Our target is a nucleotidyl transferase of the AbiEii/AbiGii toxin family from Sphingomonadales, possibly one domain of it: MIAMAFLDTYRQQVALLIRVLPFVAEERVFALKGGTAINLFVRDLPRLSVDIDLTYLPVEDRAASLAAIDAAMLRIAKRIEKGIRGARVHASRSAGENIVTKLIVRADEVQIKIEV

Our starting point is this 70-residue minibinder: DEELERRHEEFYSAVYERAFRAARRGRSARAKFRDPDRAERLANEALDHYLETGELPEDFDEQIEELIFQ

Co-folded model of the target and the binder:
Amino acid sequence: MIAMAFLDTYRQQVALLIRVLPFVAEERVFALKGGTAINLFVRDLPRLSVDIDLTYLPVEDRAASLAAIDAAMLRIAKRIEKGIRGARVHASRSAGENIVTKLIVRADEVQIKIEV
Amino acid sequence: DEELERRHEEFYSAVYERAFRAARRGRSARAKFRDPDRAERLANEALDHYLETGELPEDFDEQIEELIFQ
């Protein structure tokens, strides 16, 4: 049995996903990582853990790839905040490399994580 | 209900992949998302269709593109 509050939140998550994915897709250096796991339920409790998992496509030097990933993620973050009213984006940097590898997009009481 | 949970996860995954593909056909995503109600209506309509038929609506890609590029 799925509670009405979960269904409302789920529908808001789907709507946010539809709104966010276009900004991610503008960065053609990324593809969606295949076999993305969607964990909506854990131990019969709803978990709205929504991730957009990305793969960097170009074959380049490590330093060049990291710089391109960082720049692309920052562009995505700026585009989302400009293009989605009320959206806030938090950028997280990798531990050893100091580049942006994760964005957390919050809007409408829900959130989406974008990771590389 | 394990089957209902599974169907919701399948729907979410289908939207995830189709919305990304549809967005790749465009050049800019800026114009379409000042109206979250339209995105919510599309999500609700697509979910209802999916639960009835097991598939996303035939015009889902076109509706996504309309949201993106209007």

Let's look at the site. The target offers a hydrophobic stripe along a helix, through Y10, V14, L17, I18 and L21, with L32, I38, L40 and F41 nearby and the charged R11, E26 and R28 around the edges. The binder lays its first helix along this stripe, while a loop and its other two helices add contacts alongside.

Each mutant is built on the running best and compared with it. Changes always refer to the binder, and the residues they touch belong to the target. Every structure, gain, loss and neutral effect here is a computational estimate, with nothing measured.

We begin with F20L and L47N. F20, in the first helix, rests on target L21, V24, A25 and L32, and L47, in the second, on Y10 and R11. This mutant is inferior by the score, and no reliable pose emerges. Shrinking one hydrophobic side chain and making another polar may weaken both patches.

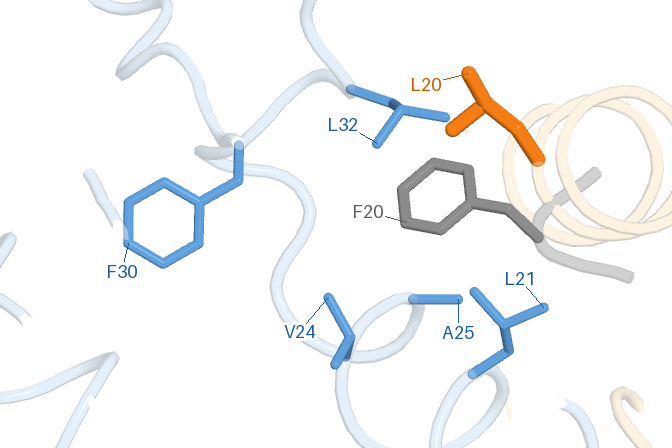
F20L near target L21, V24, A25 and L32, with the old side chain gray, the new one orange and target residues blue. In every panel, a dashed line is a polar contact in that particular model; some don't hold up in repeat predictions, and the text doesn't count them.

Now take D1Y and R30E, at the binder's tip and in its loop, where neither residue has a steady target contact. The pair is predicted to impair binding. Y1 reaches target F41 and E30 finds no partner, while binder A29 loses contact with P22 and its hydrogen bond to E26. An acid near the target's E26 may unsettle the loop.

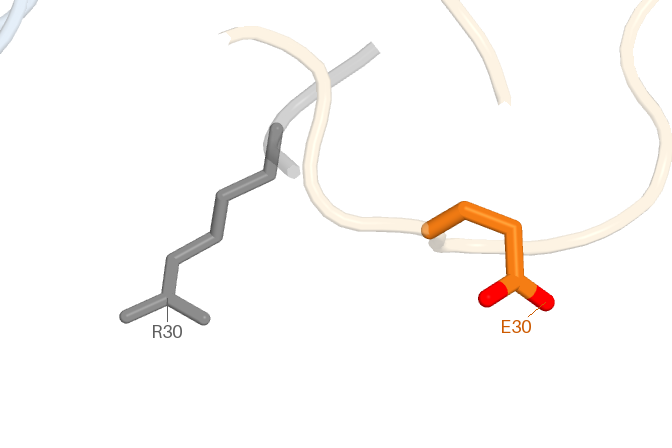
R30E, with the old binder laid onto the new pose and no target residue close enough to draw.

Next come R24E and S28K. R24, late in the first helix, hydrogen-bonds to the target backbone at A25, E27 and F30, whereas loop residue S28 only grazes E26. The prediction is a strongly destabilized complex, with no dependable pose. Glutamate cannot donate those hydrogen bonds, which may matter more than removing a like charge near target R28.

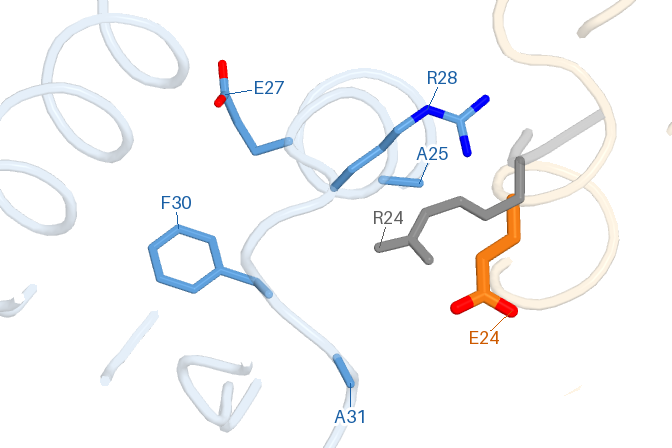
R24E beside target A25, E27, R28 and F30.

Consider H8L with A29Q. H8, in the first helix, lies against target Y10, and A29, in the loop, touches P22, F23 and E26. Here the mutant is superior by the score and becomes the running best. L8 keeps the packing and backbone hydrogen bond to Y10, while Q29 just brushes E26. Leucine may suit this nonpolar neighborhood, though we cannot divide the credit.

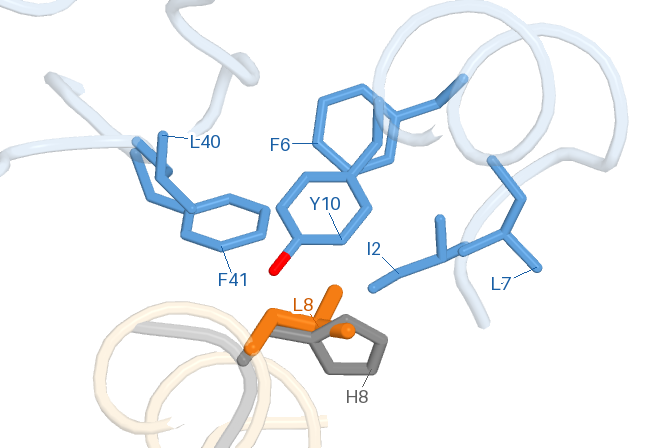
H8L among target F6, L7, Y10, L40 and F41.

We turn to Y16Q and F20W, both in the first helix. Y16 contacts target L17, L21, L32, T36 and I52, and F20 now sits on L21, A25 and L32. Together they are predicted to improve binding, so we carry both forward. Q16 retains L17, L21 and L32 and hydrogen-bonds to the D51 backbone, while W20 extends to V24, A31 and L54. The larger ring probably fills the pocket better, perhaps helped by a slimmer neighbor.

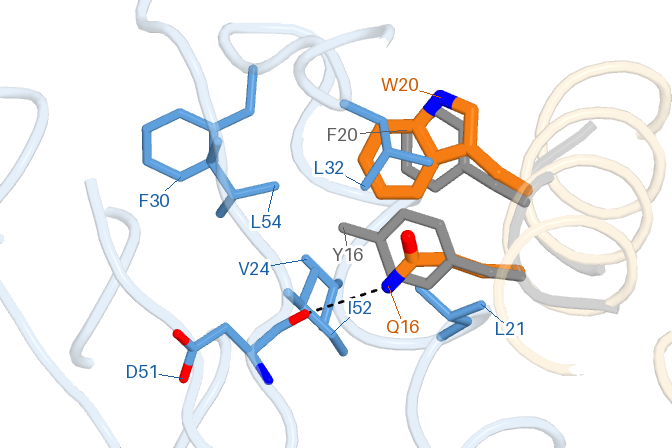
Y16Q and F20W with target L21, V24, L32, D51 and L54.

What about E9R and E40D? E9, in the first helix, leans on target L40 and F41, and E40, in the second, hardly reaches A15. The score is essentially unchanged, and the running best stays. R9 packs against I38 and hydrogen-bonds to its backbone, while D40 remains peripheral. Position 9 seems to trade one contact for another.

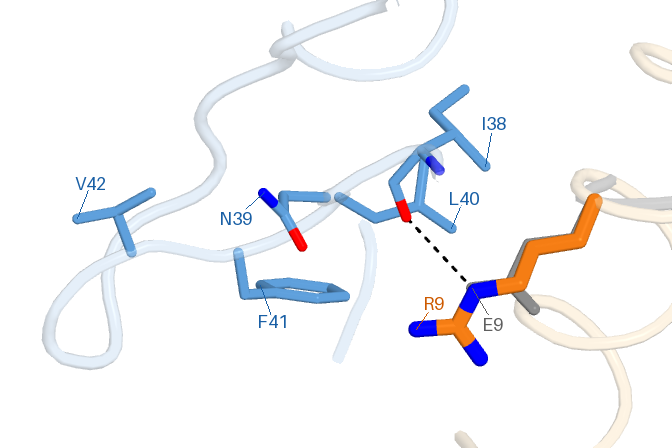
E9R near target I38, L40 and F41.

In the second helix we have N44D and L47W. N44 lies against target R11, and L47 against both Y10 and R11. These changes are predicted to destabilize the complex. D44 gains a salt bridge to R11, but W47 has no steady contact, and binder L8 and F11 lose interactions with Y10. Tryptophan may be too bulky here for the salt bridge to compensate.

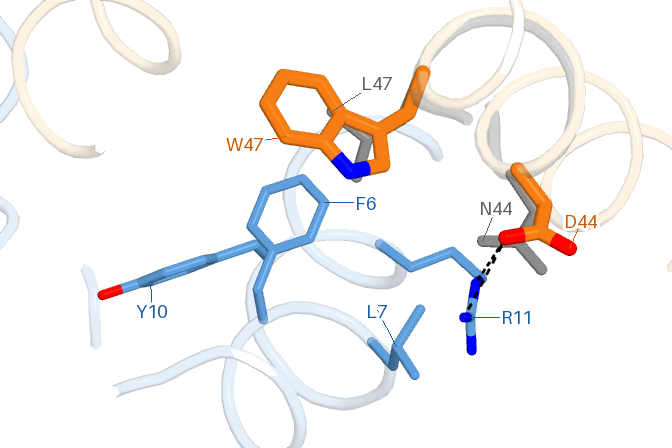
L47W and N44D beside target L7, Y10 and R11.

The next mutant combines V15Y and R24E. V15, midway along the first helix, touches target I18, and R24 holds the backbone at A25 and F30. By the score, the result is inferior. Y15 spreads over V14, L17 and I18 and hydrogen-bonds to the V14 backbone, but E24 scarcely meets A25. Losing the arginine's hydrogen bonds is again a plausible cost, leaving the tyrosine's own effect unclear.

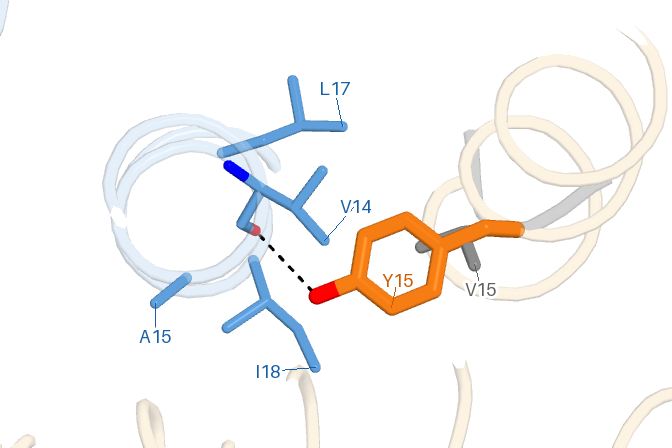
V15Y against target V14, L17 and I18.

Now we try E5S and F11I in the first helix, where E5 rests on target F41 and F11 covers Y10 and V14. Binding is predicted to be greatly impaired. S5 only skims L40, and I11 only skims Y10. A short, branched side chain probably cannot replace the broad face of phenylalanine.

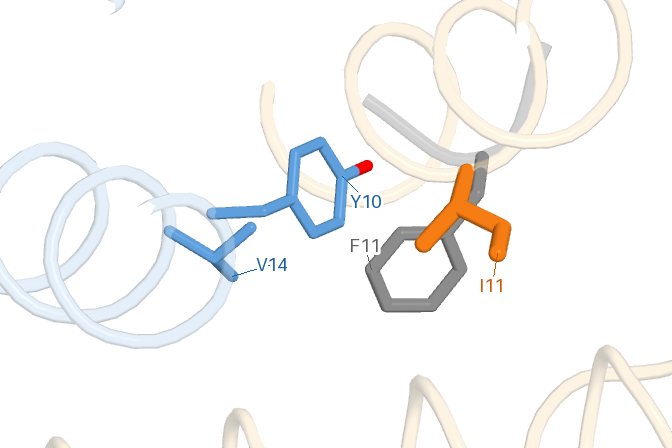
F11I next to target Y10 and V14.

F11K and R24W alter the ring on target Y10 and V14, and the arginine bonded to the A25 and F30 backbone. This mutant is far inferior by the score and yields no trustworthy pose. Lysine would bring charge to a hydrophobic patch, and tryptophan lacks arginine's spread of hydrogen-bond donors. Either could be responsible.

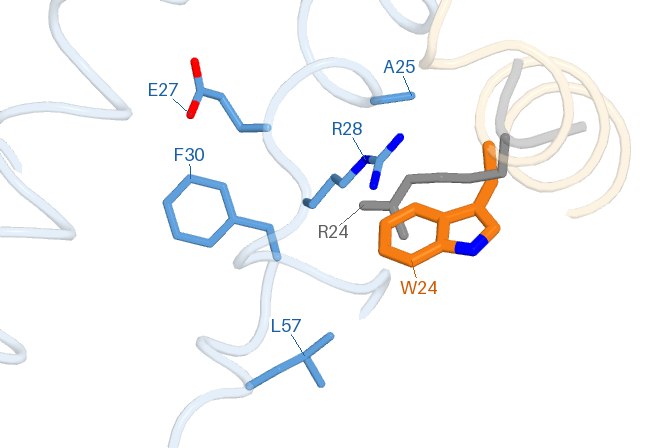
R24W near target A25, E27, R28 and F30.

Then come V15S and R30N. V15 sits on target I18, while R30 makes only a glancing contact with E26. The pair is predicted to destabilize the complex severely. Neither new residue holds a steady contact, and binder Q16 and A31 slip off L21 and P22. Serine likely leaves the nonpolar I18 poorly covered, though the loop change may contribute.

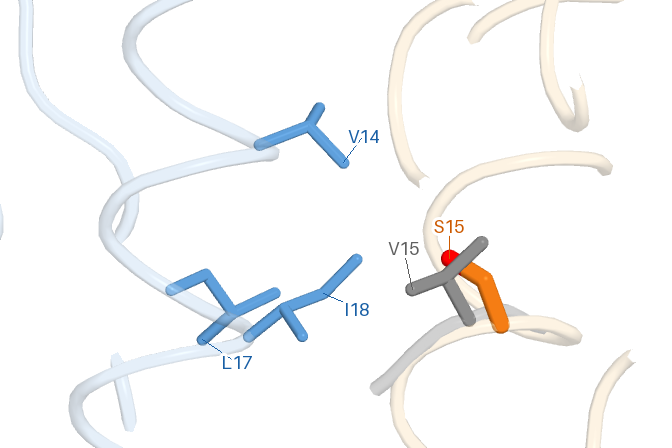
V15S near target V14, L17 and I18.

Our next changes are W20R and A31G. W20 occupies the pocket around target L21, L32 and L54, and binder A31, in the loop, touches P22 and bonds to E26 through its backbone. They are predicted to impair binding sharply, and the pose becomes uncertain. Arginine would put a charge among hydrophobic residues, while glycine may loosen the loop.

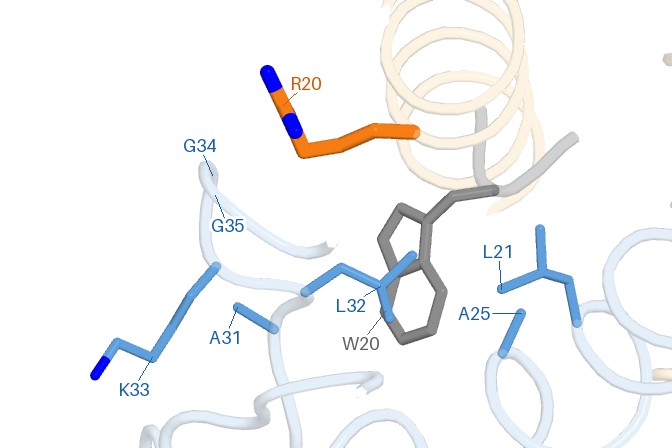
W20R near target L21, A25, A31 and L32.

Take Y12L with W20K. Y12, in the first helix, spans target Y10, Q13, V14, L17, L40 and V50, and W20 fills its pocket. The score marks this mutant as much inferior, and the binder shifts. L12 keeps Y10, Q13 and V50 and picks up I38 and L48. K20 retains L21 but turns to the K33 and G35 backbone. Emptying the pocket is a likely cause.

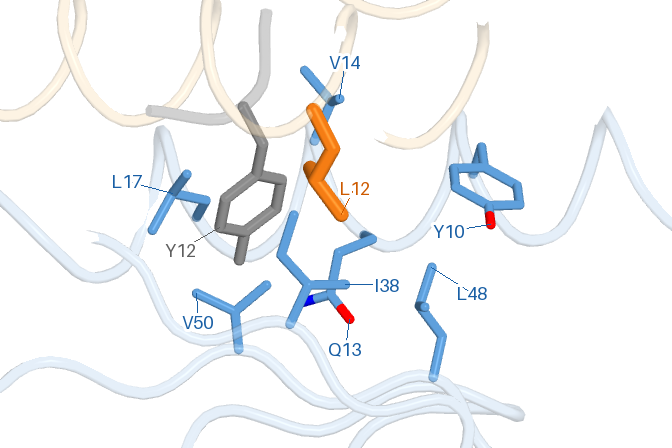
Y12L among target Y10, Q13, I38, L48 and V50.

Here are F11M and A43L. F11 covers target Y10 and V14, and A43, in the second helix, sits against V14 and A15. We get a large predicted destabilization. M11 barely reaches Y10. L43 adds I18, but binder A39 and N44 lose R19 and R11. Leucine may wedge the second helix away, while methionine may be a poor substitute for the ring.

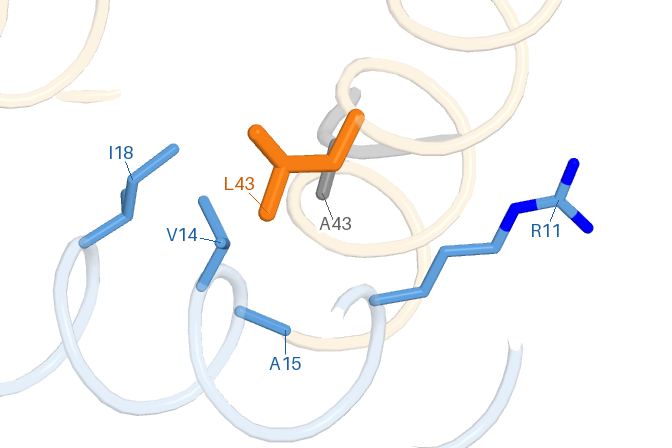
A43L against target R11, V14, A15 and I18.

Now for Y12H and G26D. Y12 has its broad contact from target Y10 to V50, while G26, ending the first helix, just grazes R28. The effect on the score is neutral, so we keep the running best. H12 hydrogen-bonds to Y10 and packs on Y10 and V50, and D26 has no steady partner. A smaller ring with a polar contact apparently suffices.

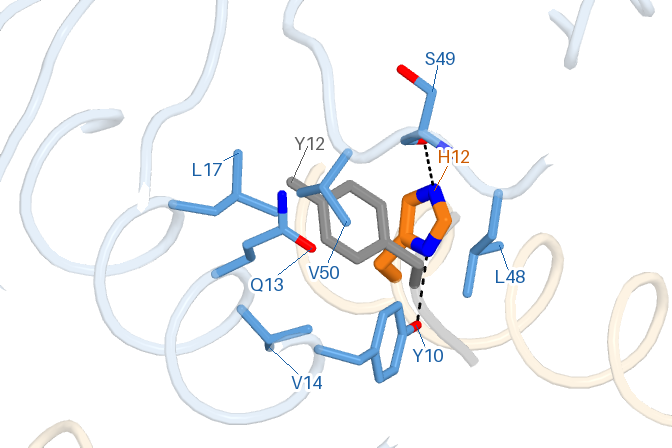
Y12H near target Y10, L17 and V50.

With R30V and N44A, we replace a light touch on target E26 and a contact with R11. Predicted binding hardly moves, and neither change is kept. V30 packs against E26, while A44 nearly loses R11. Neither original side chain seems essential.

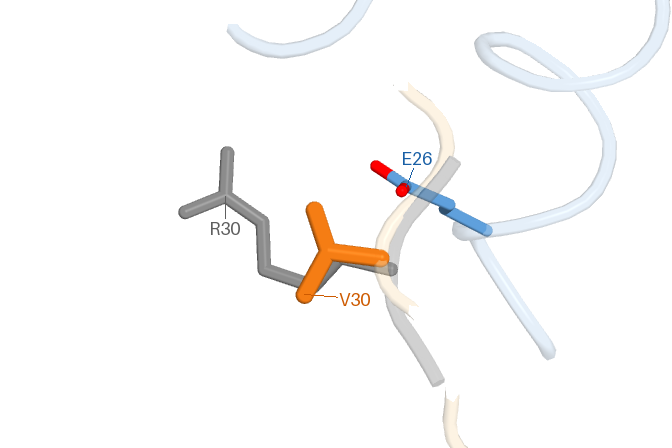
R30V beside target E26.

Consider E5A and E9W. E5 contacts target F41, and E9 contacts L40 and F41. This mutant scores about level with the running best, which stays. A5 makes only faint contacts, while W9 settles on G35, T36, I38 and L48, and binder Y12 loses L17. The new packing may simply offset what is given up.

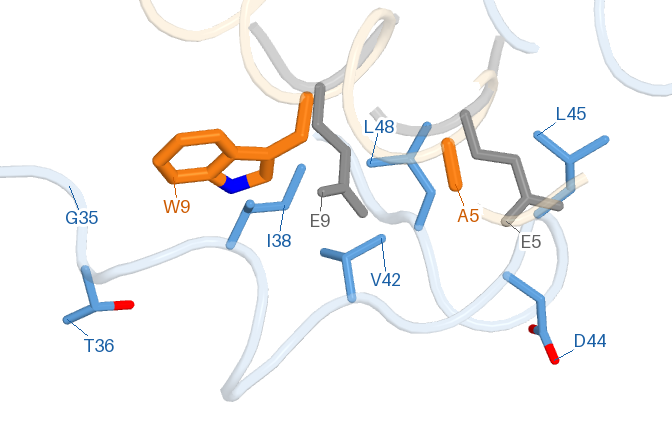
E9W and E5A near target T36, I38, V42 and L48.

Next are L8H and Y12V. L8 packs against target L7, Y10 and F41, and Y12 reaches across Y10, V14, L17 and V50. The changes are predicted to impair binding. H8 hydrogen-bonds to Y10 but gives up L7 and F41, and V12 touches only Y10, T36 and I38. Lost hydrophobic coverage probably explains it, in keeping with the earlier gain that included H8L.

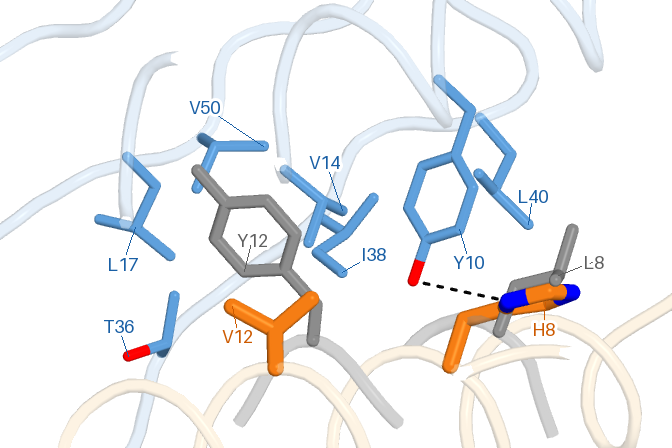
Y12V and L8H near target Y10, T36, I38 and V50.

We come to E5Y and N44S. E5 lies on target F41, and N44 on R11. The pair is predicted to stabilize the complex and becomes the running best. Y5 packs against F6, L40 and F41, and S44 hydrogen-bonds to R11. An aromatic ring plausibly suits this hydrophobic cluster better than glutamate, although the serine may share the credit.

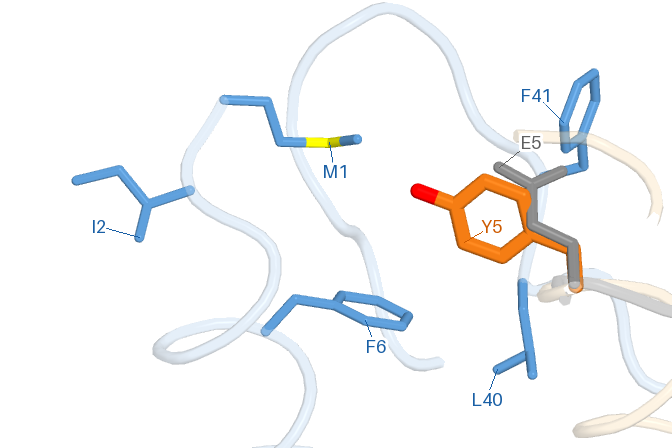
E5Y with target F6, L40 and F41.

That mutant is the overall best. It carries E5Y, H8L, Y16Q, F20W, A29Q and N44S, is far superior to the start by the score, and has a confidently predicted interface.

Here is its sequence: DEELYRRLEEFYSAVQERAWRAARRGRSQRAKFRDPDRAERLASEALDHYLETGELPEDFDEQIEELIFQ

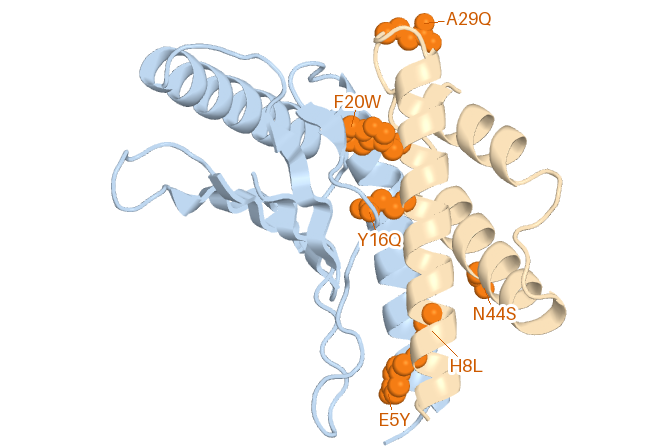
The final complex, with the target pale blue, the binder pale orange and side chains that differ from the start as orange spheres.

So what does this target want? The changes came in pairs, so each preference is an inference. The predictions favor a first helix with a continuous hydrophobic face: tyrosine at 5 for target F6, L40 and F41, leucine at 8 and phenylalanine at 11 around Y10, and a nonpolar residue such as valine at 15 for I18. Position 12 does best with a ring, tyrosine or histidine. Tryptophan at 20, alongside glutamine at 16, fills the pocket at target L21, L32 and L54, and arginine at 24 holds the backbone just beyond it.

On the second helix, the predictions favor modest side chains: alanine at 43 against target V14 and A15, leucine at 47 against Y10, and serine at 44 beside the retained salt bridge from binder D48 to R11. Positions 9, 26 and 40 appear more forgiving.

They argue against charge or a smaller side chain at 20, giving up the ring at 11 or the arginine at 24, serine at 15, and extra bulk at 43 or 47. A new salt bridge or contact at the edge seems unlikely to repay lost packing along the central stripe.